# Substitutions in a minibinder against a DUF4440 domain-containing protein

The target was a DUF4440 domain-containing protein from Actinomycetes.

Target sequence: MTFLPETGYVPTDEDRASLDAWFAAYDAHSAKRDIQAMADLAVFPLNLVSDDSAGNGRSAQWDREQYVGTMTHVMGEGPQDITFDSTRTPVFLSPAMAVVFTDSTMTANGESTQLRYADILVKRDGKWAFQTMIQGGWGDNL

Starting binder sequence: EEVLDDPFDLYFYIRRQFGRQLPLMALFPIAKAMFGDAPFEVADLTVDVDGDEVVVRDRDDPDNEVRARLRRR

Co-folded model of the target and the binder:
């Protein structure tokens, strides 16, 4: 199936490099648990999309206060040994919009798990930011 | 009786006890429950937090339940 990479926008090397640099910055903020810096890399209201246990799609929007409060409880109270080994696969829809799939191994408290999720990134004033976070299986809580 | 210190402890406890893969985003409702006393559901499980007690149940098999304690600080 070689047709799919030739449909839609084809990113330049500069497009890919800008997104790679952005994720490197995000990951550095995350490693420092700098939640305000992480929040600066998102658009608010931030969209959240999932599906619920009944098989229905669900969505919600968070403001910055909800994001910071929740991330403070997740990351600020988490163990010091949290690591993520992530590979990101972007699909550009335009020069200013990409869907990014992340495959990651999260290790915490001596245990590891494999994760896959996606995000929609958009440019705003020339800078990338999270606009939507997409992960299946938790929509009962949206 | 298991004592859980943080949202990642509860995340991995649920995975160990029920053998299910949890999405990364499940840490959000888990953290809310641990700090806000709100029940949540993930996959076909219900998680009830009442003070320092956590009860996880299979929604479709209520005999399949486990209990743990949250560290009080």
């Amino acid at each position: 199936m070689t047709f799919l990479p030739e449909t839609g926008y084809v990113p330049t090397d500069e497009d890919r490099a800008s997104l790679d640099a952005w994720f490197a910055a995000y990951d550095a903020h995350s490693a420092k648990r700098d939640i305000q810096a992480m929040a600066d890399l998102a658009v608010f209201p931030l969209n959240l999309v999932s599906d619920d246990s009944a098989g229905n799609g669900r969505s919600a929007q968070w403001d910055r206060e909800q994001y910071v409060g929740t991330m403070t409880h997740v990351m600020g109270e988490g163990p010091q040994d949290i690591t993520f080994d992530s590979t990101r696969t972007p699909v550009f829809l335009s020069p200013a919009m990409a869907v990014v799939f992340t495959d990651s191994t999260m290790t915490a408290n001596g245990e590891s798990t494999q994760l896959r999720y996606a995000d929609i990134l958009v440019k705003r004033d020339g800078k990338w930011a999270f606009q939507t976070m997409i992960q299946g299986g938790w929509g009962d809580n949206l | 009786e298991e004592v859980l210190d943080d949202p990642f402890d509860l995340y991995f406890y649920i995975r160990r006890q029920f053998g299910r893969q949890l999405p990364l985003m499940a840490l959000f409702p888990i953290a809310k429950a641990m700090f806000g006393d709100a029940p949540f559901e993930v996959a076909d499980l219900t998680v009830d937090v009442d003070g320092d007690e956590v009860v996880v149940r299979d929604r479709d098999d209520p005999d399949n339940e486990v209990r743990a304690r949250l560290r009080r600080r």

All structures here were computed models of the binder with its target, and all binding outcomes were predicted from them rather than measured.

1. The first variant changed the binder's phenylalanine 8 to glutamine. Predicted binding was severely impaired relative to the starting design, which remained the running best. From the first helix, Phe8 had rested against a largely nonpolar patch formed by the target's Val74, Gly78, Pro79, Ile82, Met106 and Ala108. The variant could not be placed reliably on the target, so its contacts were unknown, but a polar amide was probably a poor substitute for an aromatic ring on such a surface.

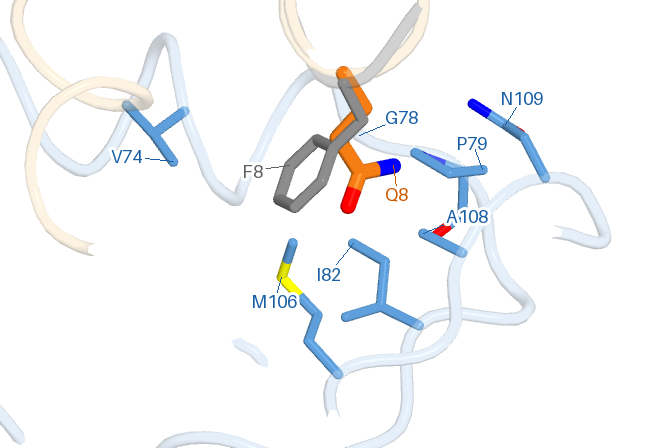
Phenylalanine 8 to glutamine, overlaid on the earlier pose, with the old side chain gray, the new one orange and target residues, including Val74, Ile82 and Met106, blue. Throughout, dashed lines are the polar contacts of just the one model drawn; the description keeps to bonds found in a majority of the models.

2. Further along the same helix, the next substitution was arginine 15 to methionine. Of the variant and the running best, the better predicted binder was the variant, by a wide margin, and it was carried forward. Arg15 had hydrogen-bonded to the target's Thr113, whereas Met15 packed against that strand residue. Elsewhere, binder Met25 gained contact with target Tyr117 and binder Phe28 with target Met133, while the binder's Phe8 and Leu27 drew away from the target's Ala108 and Met106, respectively. Removing a bulky charged group may have let the binder settle more favorably.

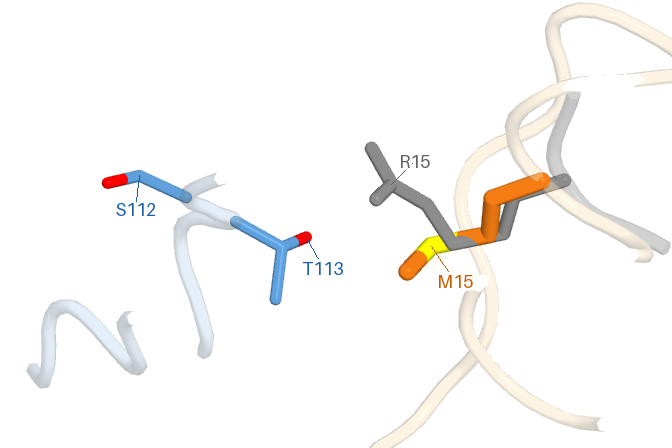
Arginine 15 to methionine, beside the target's Ser112 and Thr113.

3. In a binder loop, this variant changed aspartate 44 to glycine. Its predicted grip on the target tightened, and it became the running best. Asp44 had only grazed the target's Ser53, and Gly44 made no lasting contact, so the contacts did not explain the gain. The loss of a negative charge, or extra backbone freedom, may have helped.

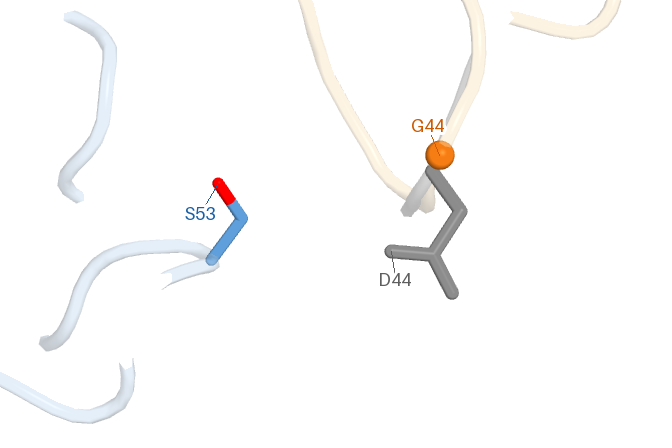
Aspartate 44 to glycine, near the target's Ser53.

4. In the binder's second helix, the substitution was methionine 25 to glutamine. Modeled binding was greatly impaired, and the variant was set aside. Met25 had lain against the target's Tyr117, Met133, Gln135 and Trp138. Gln25 kept the backbone hydrogen bond to Gln135 and the packing with Gln135 and Trp138, but lost Tyr117 and Met133, and binder Phe28 also parted from Met133. Since the two side chains are similar in length, polarity was the likelier problem on this hydrophobic part of the target's sheet.

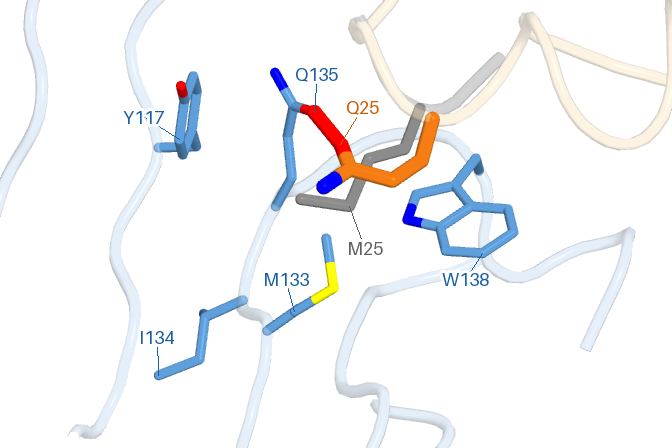
Methionine 25 to glutamine, among the target's Tyr117, Met133, Gln135 and Trp138.

5. This variant combined methionine 25 to tyrosine with phenylalanine 40 to valine, in the binder's first strand. It was predicted to bind better than the running best, and both substitutions were kept. Tyr25 retained all of methionine's partners, and its ring plausibly suited the target's Tyr117, Met133 and Trp138. Binder residue 40 only brushed target Asn141, before and after. The backbone of binder Ala43 and Gly44 gained hydrogen bonds to target Asp140, and binder Glu41 no longer sat close to that like charge. Binder Pro23 also reached target Trp138, although the first helix lost some packing. Neither substitution was tried alone, so the credit could not be assigned.

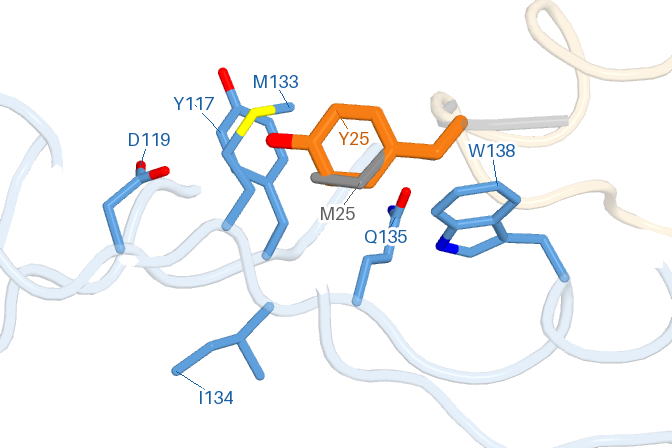
Methionine 25 to tyrosine, with the target's Tyr117, Met133, Gln135 and Trp138.

6. The next substitution was alanine 43 to aspartate, in the binder loop bearing Gly44. The computed grip neither tightened nor loosened appreciably, and alanine stayed. The backbone hydrogen bond to the target's Asp140 gave way to glancing contact with its Ser53 and Asp140, suggesting that this bond contributed little.

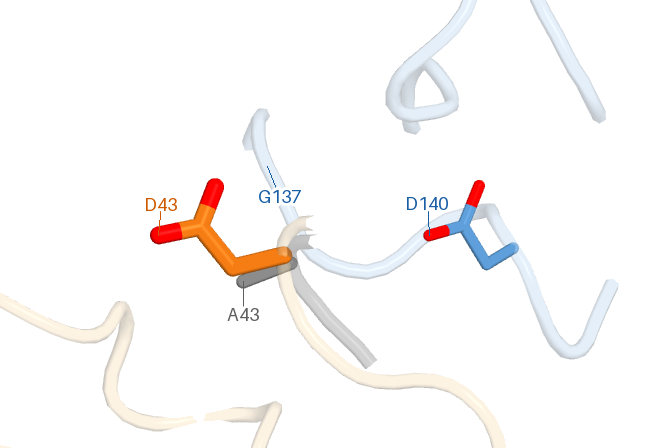
Alanine 43 to aspartate, near the target's Gly137 and Asp140.

7. Tyrosine 11 to alanine, in the binder's first helix, came with glutamine 21 to phenylalanine, in the following loop. Binding was predicted to be badly impaired, and neither was kept. Tyr11 had covered the target's Met106 and Thr113, and Gln21 had hydrogen-bonded to the same threonine. No dependable pose emerged for the variant. Alanine lacks the ring's packing surface and phenylalanine lacks a hydrogen-bonding side chain, so either could have been responsible.

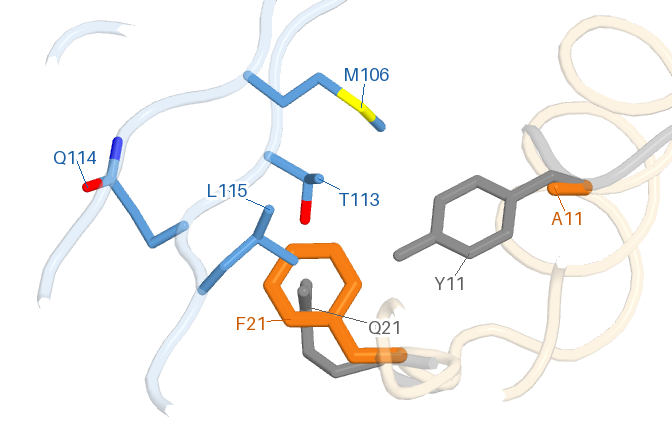
Tyrosine 11 to alanine and glutamine 21 to phenylalanine, overlaid on the earlier pose beside the target's Met106, Thr113, Gln114 and Leu115.

8. Another pair altered both binder helices: aspartate 9 to asparagine and alanine 31 to lysine. Of the two designs, the running best was by far the better predicted binder, and it stood. Asp9 had hydrogen-bonded to the target's Asn109, and Ala31 had sat against His73 and Val74 on a target helix. The variant's position on the target was uncertain. A long, charged lysine might have crowded that helix, but an effect of neutralizing Asp9 could not be excluded.

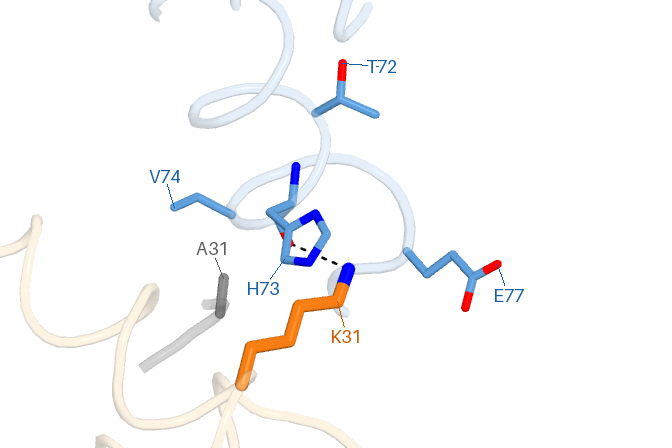
Alanine 31 to lysine, beside the target's Thr72, His73, Val74 and Glu77.

9. Proline 29 to isoleucine, in the binder's second helix, was paired with arginine 59 to isoleucine, in a loop. The predicted grip loosened sharply, and both were dropped. Pro29 had nestled against the target's Trp138 and Asn141, while Arg59 had made a hydrogen bond to the target's Ser53 and a salt bridge to its Asp140. Isoleucine cannot supply those polar interactions, and it might also have reshaped the helix at position 29. Neither was tested alone, and there was no trustworthy pose to inspect.

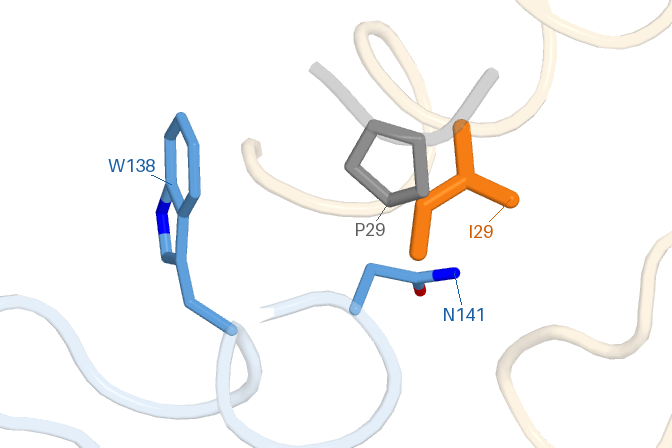
Proline 29 to isoleucine, with the target's Trp138 and Asn141.

10. Back in the first helix, this variant changed phenylalanine 8 to tryptophan. Predicted binding was impaired, so phenylalanine remained. Trp8 still lay against the target's Val74, Ile82 and Met106, exchanged Ala108 for Phe84, and hydrogen-bonded to the backbone of Val74. However, binder Asp9 lost its bond to target Asn109, and binder Phe12 left the target's Ser112 and Thr113 while gaining Ala108. The larger ring seemed to fit only at its neighbors' expense.

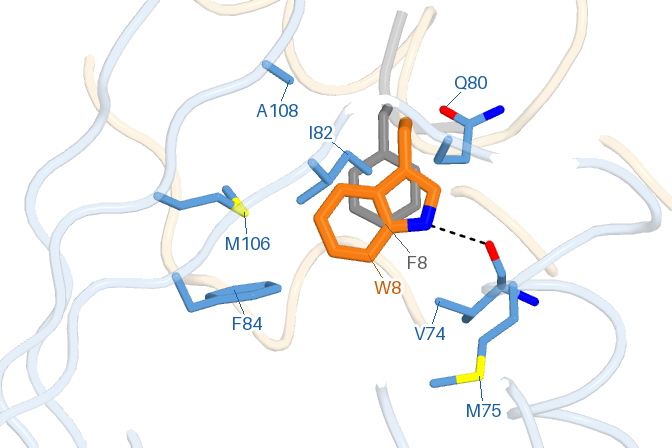
Phenylalanine 8 to tryptophan, among the target's Val74, Ile82, Phe84 and Met106.

11. The next loop substitution was glycine 44 to lysine. Neither the variant nor the running best was clearly the better predicted binder, and glycine was retained. Lys44 leaned on the target's Ser53, while the backbone bonds from binder residues 43 and 44 to target Asp140 disappeared, as did binder Pro23's contact with target Trp138. With lysine tolerated, the earlier gain here probably owed more to removing aspartate than to glycine's flexibility.

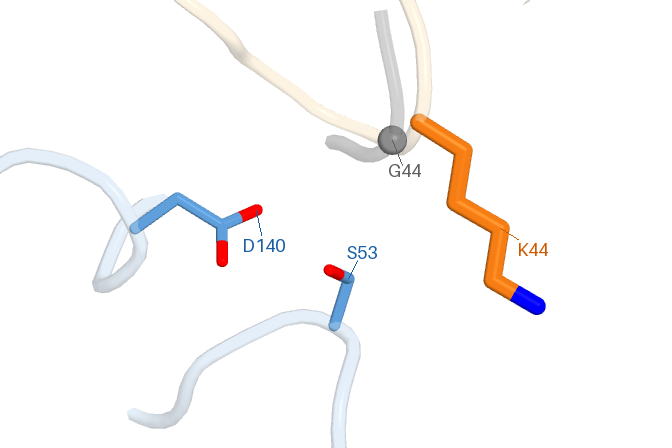
Glycine 44 to lysine, near the target's Ser53 and Asp140.

12. In the second helix, this variant changed tyrosine 25 to isoleucine. Its modeled grip loosened greatly, and tyrosine stayed. Like glutamine before it, Ile25 held on to the target's Gln135 and Trp138 but lost Tyr117 and Met133, and binder Phe28 again lost Met133. Hydrophobicity alone was apparently insufficient: the short, branched side chain seemed to lack the reach of methionine or tyrosine.

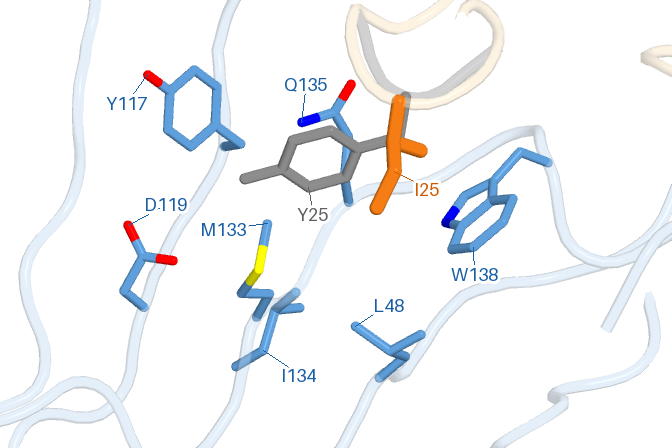
Tyrosine 25 to isoleucine, among the target's Tyr117, Met133, Gln135 and Trp138.

13. Another loop variant changed alanine 43 to tyrosine. Computed binding was heavily impaired, and the substitution was discarded. In place of the backbone bond to target Asp140, Tyr43 packed along the target's Asp51, Asp52 and Ser53 and formed hydrogen bonds with Asp51 and the backbones of Ser53 and Gly137. But the binder shifted, and its Phe8, Tyr11 and Pro23 lost the target's Val74, Met106 and Gln135, respectively. The new contacts, here and elsewhere, apparently did not repay that disturbance.

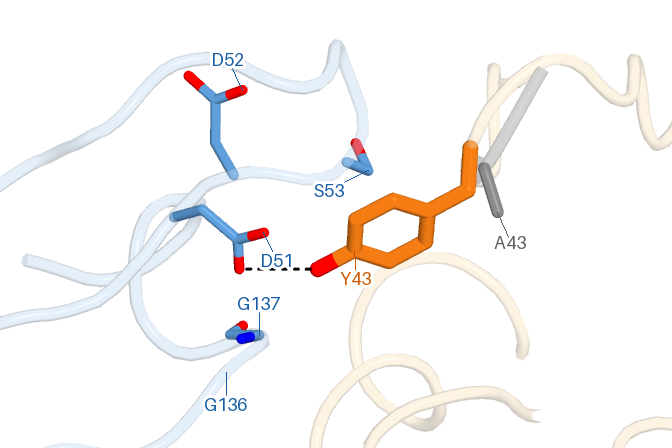
Alanine 43 to tyrosine, with the old binder overlaid on the new pose near the target's Asp51, Asp52, Ser53 and Gly137.

14. In the first helix, the substitution was phenylalanine 12 to leucine. Between this variant and the running best, the predictions strongly favored the running best, which stood. Phe12 had spread across the target's Met106, Glu111, Ser112 and Thr113. The variant found no convincing placement, perhaps because a smaller, branched side chain could not cover those strands as a flat ring did.

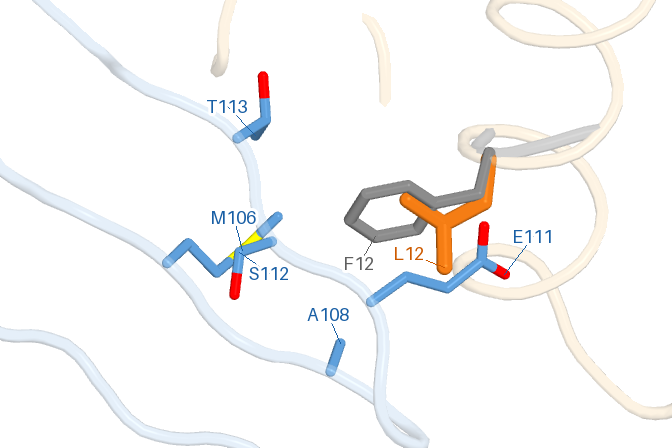
Phenylalanine 12 to leucine, overlaid on the earlier pose with the target's Met106, Glu111, Ser112 and Thr113.

15. This variant joined phenylalanine 12 to asparagine with arginine 59 to leucine. Its predicted grip was far looser, and neither substitution was kept. Again the pose was unresolved. The binder had given up both the ring that covered target Met106 and the charged group that engaged target Ser53 and Asp140. The previous variant suggested that losing the ring could have been enough, leaving the importance of Arg59 unsettled.

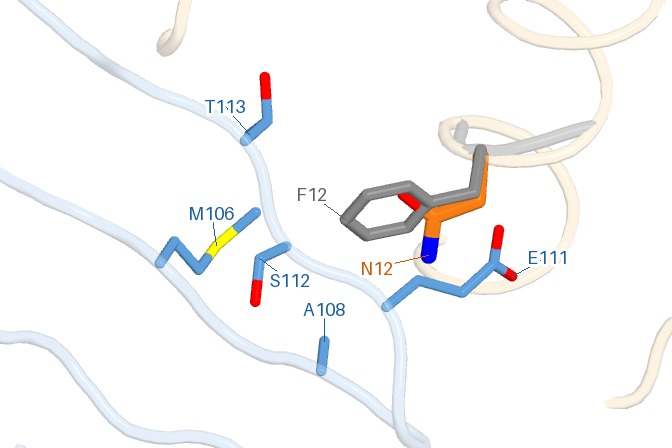
Phenylalanine 12 to asparagine, overlaid on the earlier pose with the target's Met106, Glu111, Ser112 and Thr113.

16. Late in the binder's second helix, the substitution was phenylalanine 35 to tyrosine. Predicted binding was essentially unchanged, and the running best stayed. Both rings rested on the target's His73, and the added hydroxyl found no new partner.

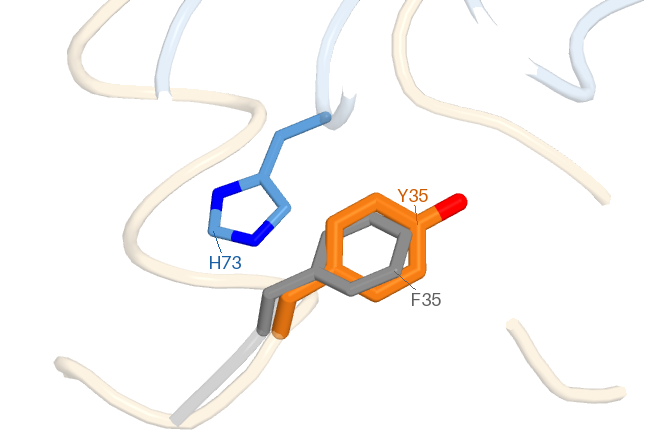
Phenylalanine 35 to tyrosine, beside the target's His73.

17. Arginine 16 to histidine, in the first helix, came with lysine 32 to threonine, in the second. Of the variant and the running best, neither was predicted to bind appreciably better, so the pair was not adopted. His16 replaced the salt bridge to the target's Glu111 with a hydrogen bond and packing, which may have compensated. Lys32 had scarcely reached the target's Asn141, so little was presumably lost when Thr32 made no stable contact.

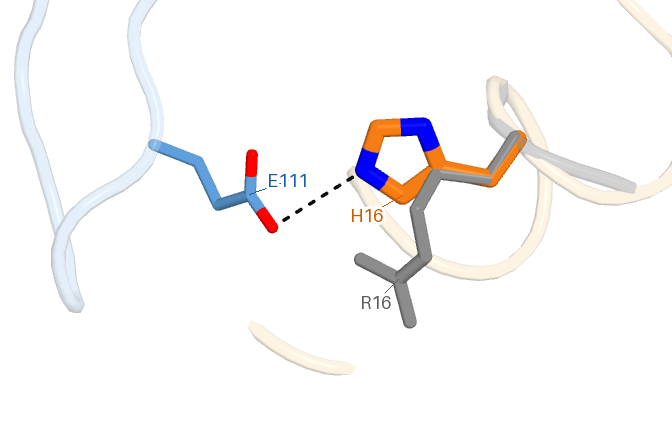
Arginine 16 to histidine, beside the target's Glu111.

18. This variant changed methionine 15 to glutamine, in the first helix. The predicted grip stayed about the same, and methionine was kept. Gln15 hydrogen-bonded to the target's Thr113 where methionine had packed against it, with minor rearrangements elsewhere. Arginine had also bonded to Thr113, so the large earlier gain probably came from shedding its charge or bulk rather than from anything particular to methionine.

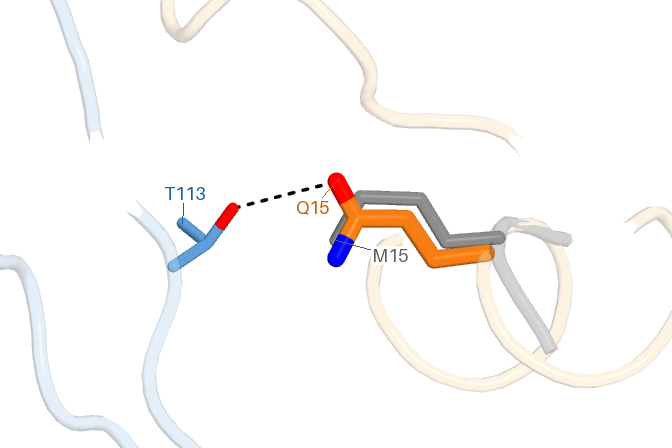
Methionine 15 to glutamine, beside the target's Thr113.

The best design overall was variant 5, which was predicted to bind far better than the start and had a confidently modeled interface. It carried arginine 15 to methionine, methionine 25 to tyrosine, phenylalanine 40 to valine and aspartate 44 to glycine.

Final binder sequence: EEVLDDPFDLYFYIMRQFGRQLPLYALFPIAKAMFGDAPVEVAGLTVDVDGDEVVVRDRDDPDNEVRARLRRR

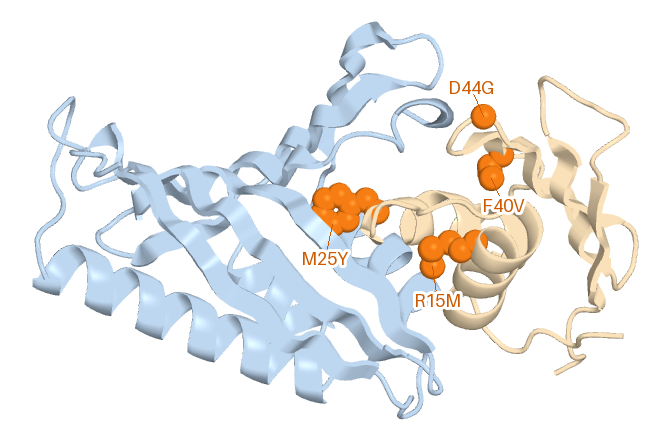
The whole final complex, with the target pale blue, the binder pale orange and the side chains that differ from the start as orange spheres.

The predictions favored a binder whose two helices laid well-fitted nonpolar side chains on the target. Phenylalanine was preferred at binder position 8, facing the target's Val74, Ile82 and Met106, over both a polar residue and a larger ring. It was also preferred at position 12, where even leucine fell far short. Position 25 called for a long, largely nonpolar side chain, tyrosine or methionine, able to reach the target's Tyr117 and Met133. The binder's Leu24 and Phe28 packed extensively nearby, though neither was varied.

Around this core, the predictions favored methionine or glutamine over arginine at binder position 15, and glycine or lysine over aspartate at 44, while positions 16, 32 and 35 tolerated the substitutions tried. The binder's Asp9, Tyr11, Gln21, Pro29, Ala31 and Arg59 were changed only in pairs that fared badly, so retaining them was the cautious reading. The changes to avoid were those that shrank the core side chains or made them strongly polar, and those that added bulk, as at positions 8 and 43, where new contacts came at the cost of existing ones.